Fitting a minibinder to an archaeal flavodoxin-like domain

How do you cover a patch of greasy and aromatic side chains when hydroxyls and charges lie scattered around it? A binder has to shelter the nonpolar surface from water without stranding polar groups that need partners. That is the problem posed by this site on a flavodoxin-like domain-containing protein from an Asgard group archaeon.

The target sequence: MLNLKVLVAYSTRTNNTKIIAEAIYGEIEFKKEIRKIEELDNLDGYELIFFGFPIESYGPNQEVKDFLKEHSANKKIALFITHGSPEYSDFLAPWLEESKKCLDGSTELLGLFNCQGDVAQFVIDSMSKSDSPTLRYFAQESSKIKGQPDETRINKAKDFANEILNKVI

The starting binder, a helical design of 68 residues: QKSAAMKRVEQGLKDARKEYKDEEYFNGALSIIYVVGMRIIKDPKERKLAKKLFKETLEEFMEEQAKQ

Backbone model:
Amino acid sequence: MLNLKVLVAYSTRTNNTKIIAEAIYGEIEFKKEIRKIEELDNLDGYELIFFGFPIESYGPNQEVKDFLKEHSANKKIALFITHGSPEYSDFLAPWLEESKKCLDGSTELLGLFNCQGDVAQFVIDSMSKSDSPTLRYFAQESSKIKGQPDETRINKAKDFANEILNKVI
Amino acid sequence: QKSAAMKRVEQGLKDARKEYKDEEYFNGALSIIYVVGMRIIKDPKERKLAKKLFKETLEEFMEEQAKQ
Repeated sequence: MLNLKVLVAYSTRTNNTKIIAEAIYGEIEFKKEIRKIEELDNLDGYELIFFGFPIESYGPNQEVKDFLKEHSANKKIALFITHGSPEYSDFLAPWLEESKKCLDGSTELLGLFNCQGDVAQFVIDSMSKSDSPTLRYFAQESSKIKGQPDETRINKAKDFANEILNKVI
Repeated sequence: QKSAAMKRVEQGLKDARKEYKDEEYFNGALSIIYVVGMRIIKDPKERKLAKKLFKETLEEFMEEQAKQ
């Protein structure tokens, strides 16, 4: 009866977004695909798209912005966004708004999920090699606080996926 | 009088600004300093000031990126 084809599309910049993408993908009991955005030419042929990426300073990177600007028109999209820390929560609203602005005006935005992920190991490695003793201190201390996204955040992503799926069935 | 933790956060932000010009590395460094900083700063007033300093530091970086 329902012949939904669902895409989970995500940026390849961090493992954090992949973890959340896989959690969402696992909840889908319809025809489904999971793809990195670099593997996609467009978003055609899907009735629902979960689209995920990390945000950095003021929203998504340029590759994500360009892809959404070019391909989001007339699509049903649910966003899932990872970021560095819950302590950034005071700053997230503008960054989330910048993310939404990347969507074409014709896009049906079904929802937006965000969560904390681990700090990127390649940055920790860089700071560990810095001539600054202060940067080396922060790298050393940050190694003690890994494990994100945790099971609680993964479970919230699954709840989000089910909420969005209920909107289209 | 600033705590040693607050001074360390301030110095970390200055050093990250000097060292990282790539947005991905800078944002990562900022996140690391923030997560650790909020654990080591015990005074709620200093935490509030540190959050403001993080916002200002990020804004300054983005302004430099826009100017090239």

Nothing here is measured at the bench: both the structures and the outcomes are computed. Each variant carries one or more swaps in the binder and is compared with the parent, the best design so far. Target residues are marked as such, and all others belong to the binder.

1. E24D + K55M + E59L is predicted to bind about as well as the starting design, which stays the parent. In helix 2, the shorter D24 keeps the salt bridge to target R13 and remains near the like charge of target E56. In helix 3, M55 lies against target F91 as the lysine does, and position 59 makes no lasting contact either way. The interface has much the same partners as before.

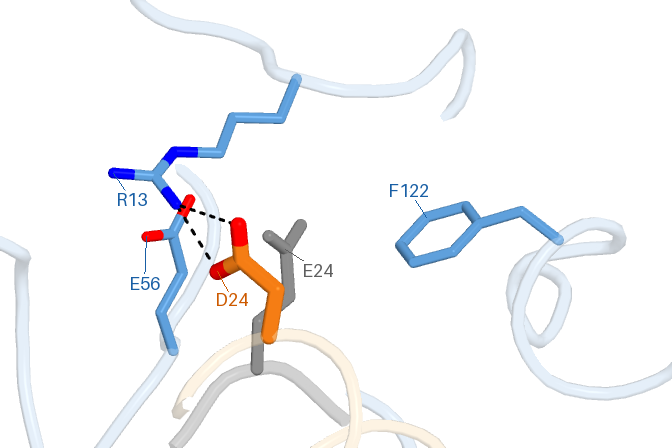
E24D beside target R13, E56 and F122, with the old side chain in gray, the new one in orange and target residues in blue. Only one of the repeated predictions is pictured each time, with dashes for its possible hydrogen bonds; the text follows the consensus of the predictions, so the two can differ.

2. Y25I is a far poorer predicted binder. The parent's tyrosine, in helix 2, rests on target F122 and S126. With isoleucine, the binder has no reliable modelled placement, so there are no new contacts to read. One possibility is that a branched aliphatic side chain cannot stand in for a flat ring here.

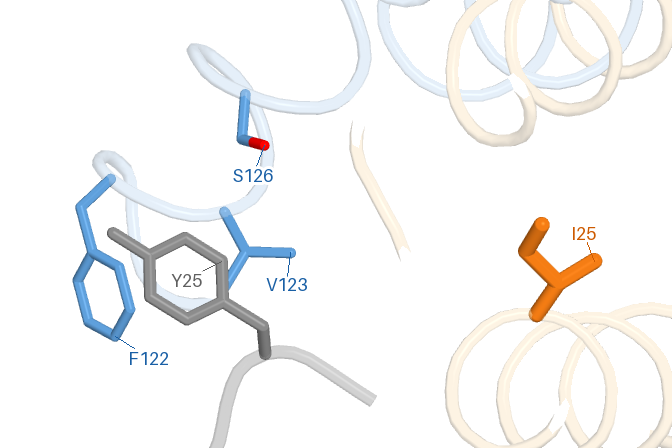
Y25I overlaid on the parent's pose, with target F122, V123 and S126.

3. Q11N + N27E + I33L leaves predicted binding essentially unchanged. The shorter N11 in helix 1 only grazes target T134, while E27 hydrogen bonds to the backbone of target S57, replacing the asparagine's bond to that residue. L33 still meets target F138, now joined by V9 and I40. Small gains and losses may cancel, and the parent stays.

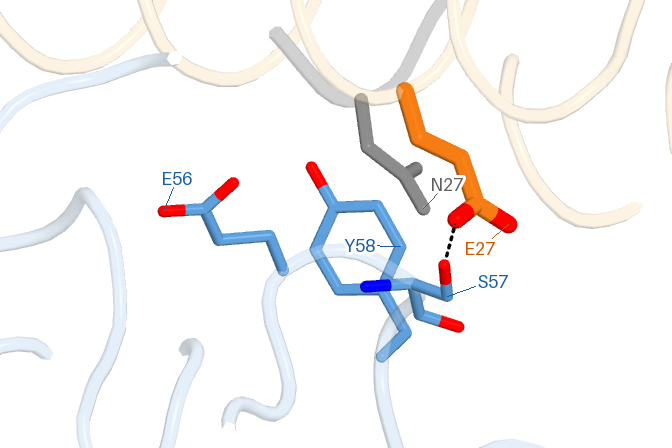
N27E with target E56, S57 and Y58.

4. D15Q makes no real difference to predicted binding. This helix 1 position loses its hydrogen bond to target S132 but still sits against that serine and target L135. The bond seems dispensable, perhaps because water can take its place.

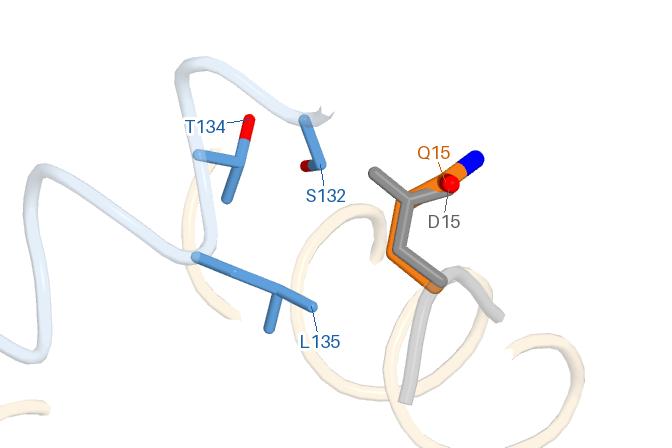
D15Q with target S132, T134 and L135.

5. E24D, this time alone, is predicted to bind on a par with the parent. Aspartate gives up the contact with target F122 and is no longer close to target E56, but the salt bridge to target R13 survives. Either acid appears able to reach the arginine.

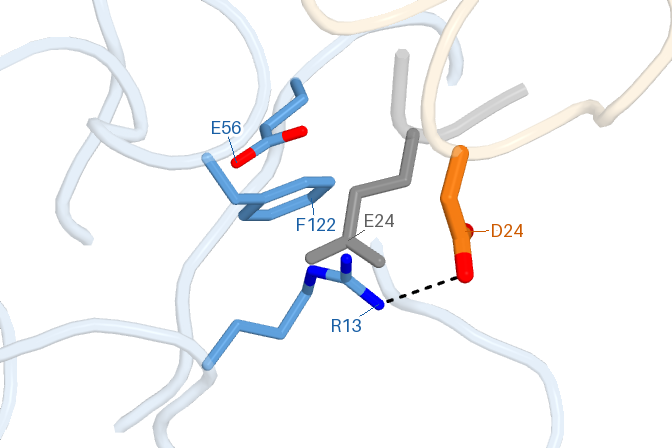
E24D with target R13, E56 and F122.

6. E23P is a better predicted binder and becomes the parent. Near the start of helix 2, the glutamate only brushes target S57, and proline does little more with target E56, S57 and Y58. The new contacts lie farther along: N27 reaches target W95, while S31 meets target G84 and hydrogen bonds to target S85. Proline often suits a helix's first turn and may help seat this one. Removing an acid near target E56 could also help.

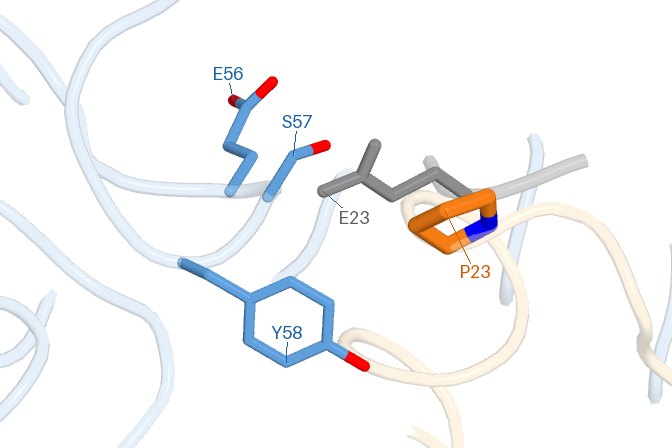
E23P with target E56, S57 and Y58.

7. With V36I + F54A + L58A, the design is predicted to bind better, and all three swaps carry forward. I36 in helix 2 keeps valine's contacts with target F138, E141 and I145 and adds target S142. In helix 3, position 54 skims target F91 before and after, while A58 gives up leucine's hold on target F91 and W95. A fuller fit at 36 or less crowding along helix 3 could explain the gain, but no swap can be credited alone.

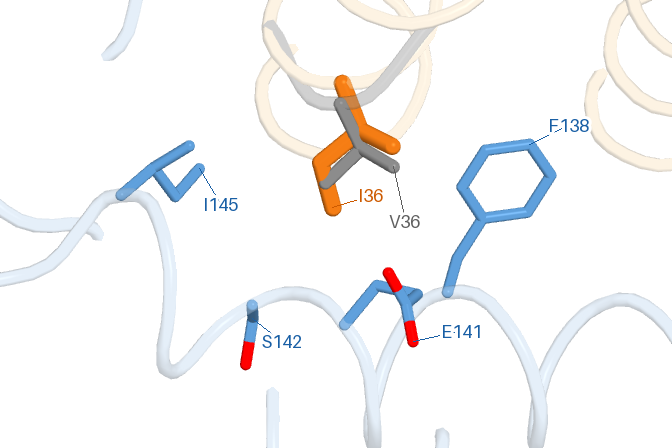
V36I with target F138, E141, S142 and I145.

8. E19K + I36A + R39W is predicted to bind worse. K19 in helix 1 still touches target S130 and L135 but loses the hydrogen bond to the serine. A36 retains only target F138, and W39, for all its bulk, just meets target I145 as arginine does. The thinner packing at 36 and the missing bond are both plausible causes.

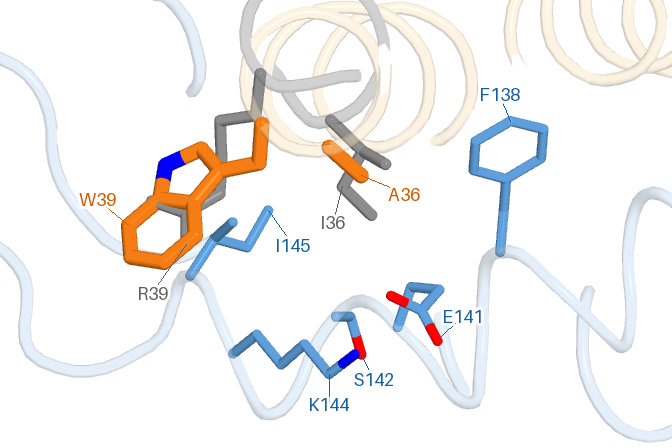
I36A and R39W with target F138, E141, S142, K144 and I145.

9. F61H gives a better predicted binder, and the new parent. Phenylalanine in helix 3 simply leans on target Y58, whereas histidine hydrogen bonds to it. Y20, in the loop before helix 2, also gains a bond to the backbone of target S126. A ring with polar nitrogens seems a good match for a tyrosine, which has a hydroxyl to satisfy.

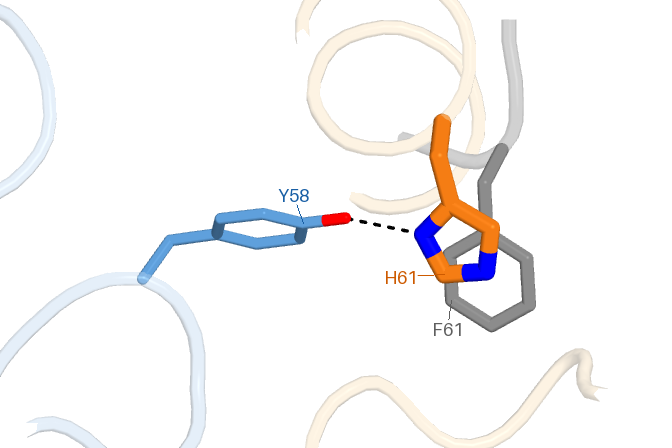
F61H with target Y58.

10. R8L neither raises nor lowers predicted binding appreciably. The arginine in helix 1 lies across target Y137 and F138, and leucine keeps only the tyrosine. Neither the positive charge nor the longer reach looks essential, though the parent retains R8.

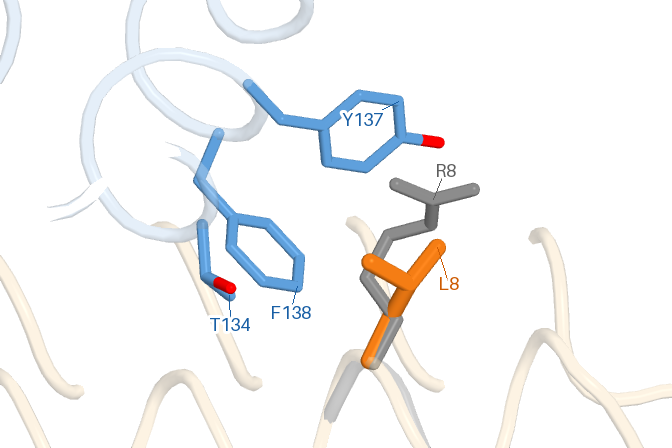
R8L with target T134, Y137 and F138.

11. R8L + E24D + L30E is predicted to bind far worse. L8 again touches target Y137, and D24 keeps its salt bridge to target R13. But where L30 in helix 2 nestles against target F91 and W95, glutamate scarcely reaches the phenylalanine, and S31, I32 and Y34 each lose packing too. Since the other swaps are tolerated singly (E24D in an earlier parent), L30E is the likely cause. A carboxylate is costly to pull out of water and press against aromatic rings.

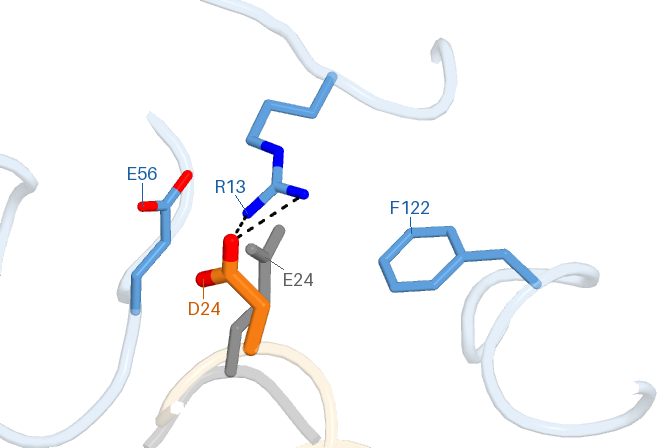
E24D with target R13, E56 and F122.

12. E24Q + I32R + A54L is also a much poorer predicted binder. Q24 trades the salt bridge with target R13 for a hydrogen bond to target E56, and L54 has only a glancing contact with target F91. In helix 2, I32 sits among target V119, I124, M127, F138 and S142. Arginine loses the phenylalanine and hydrogen bonds to the backbone of target G84, probably poor compensation for placing a charge in such greasy surroundings. The other swaps may share the blame.

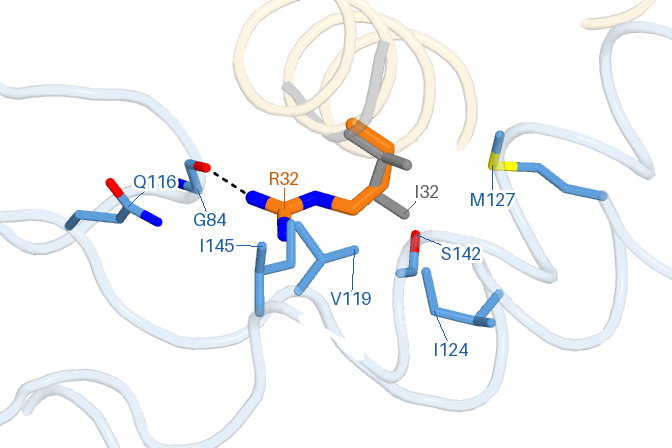
I32R with target G84, Q116, V119, I124, M127, S142 and I145.

13. The design with R8A + F26Y + H61F is predicted to bind worse than its parent. A8 keeps target F138 but lets go of target Y137, and position 26 hardly meets target Y58 with either ring. H61F undoes variant 9, removing both the hydrogen bond to target Y58 and the one from Y20 to the backbone of target S126. That reversal probably contributes, although it is not isolated here.

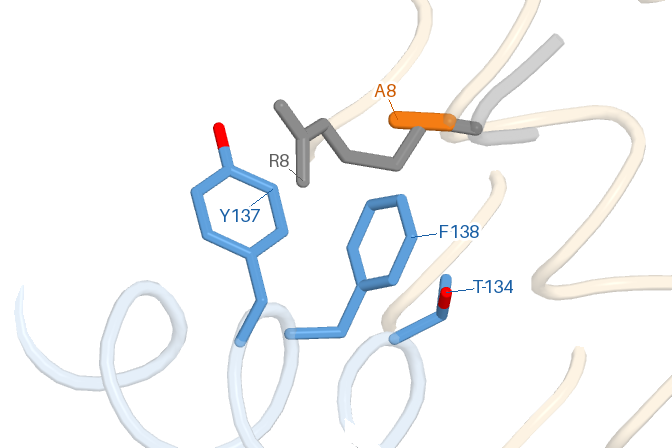
R8A with target T134, Y137 and F138.

14. M62Q holds level in predicted binding and is not kept. Like methionine, glutamine in helix 3 rests against target Y58, and it adds a hydrogen bond to target W95. The new bond may only repay the cost of taking an amide out of water.

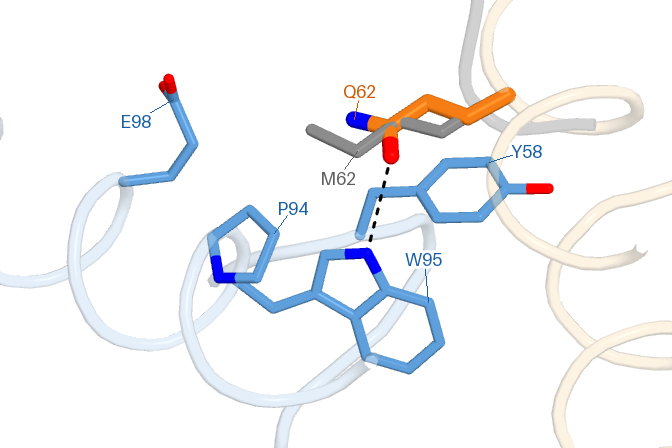
M62Q with target Y58, P94, W95 and E98.

15. For S31A, predicted binding stays about the same. Alanine drops the hydrogen bond to target S85 but still fits against that serine and target G84, while Q65 picks up target Y58. A close fit may matter more than the hydroxyl at this helix 2 position.

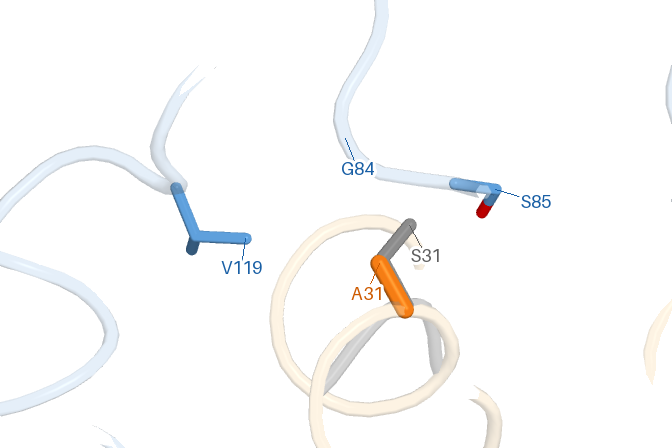
S31A with target G84, S85 and V119.

16. Y25H is predicted to bind much like the parent. Histidine loses target S126 but stays on target F122, and elsewhere E24 meets target E56 and Q65 meets target Y58. Set beside Y25I, this suggests that a flat ring is what position 25 needs.

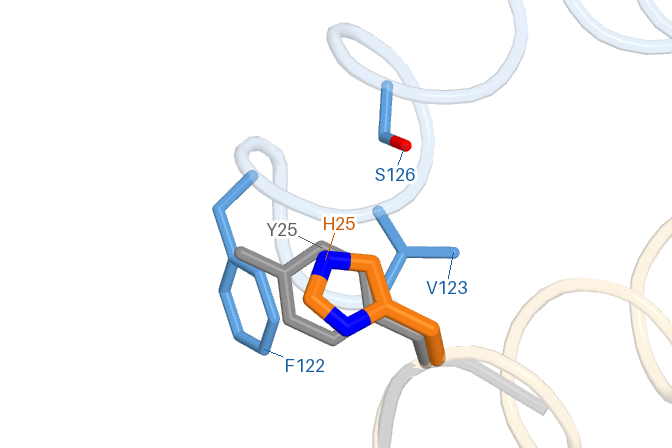
Y25H with target F122, V123 and S126.

The best design overall is variant 9, carrying E23P + V36I + F54A + L58A + F61H. It is a far better predicted binder than the start, with a confidently modelled interface.

Its sequence: QKSAAMKRVEQGLKDARKEYKDPEYFNGALSIIYVIGMRIIKDPKERKLAKKLAKETAEEHMEEQAKQ

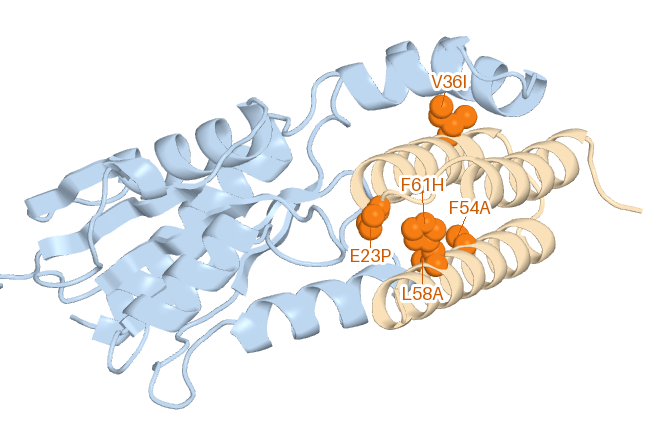
The final complex, with the target in pale blue, the binder in pale orange and the side chains that differ from the start as orange spheres.

What does this target want? The predictions favor a largely nonpolar face on helix 2: L30 against target F91 and W95, I32 among target V119, I124, M127 and F138, and I36 against target F138 and I145. They also favor a ring at 25 over target F122, proline at 23, and histidine at 61 bonding to target Y58. Alanines at 54 and 58 belong to the preferred design, though their separate effects are unknown.

Around this core, either acid at 24 pairs with target R13, and positions 8, 15, 31 and 62 tolerate the single swaps tried. Extra hydrogen bonds do not automatically improve predicted binding. The predictions argue against isoleucine at 25 and, on evidence from combined swaps, against a charge at 30 or 32 or trimming 36 to alanine.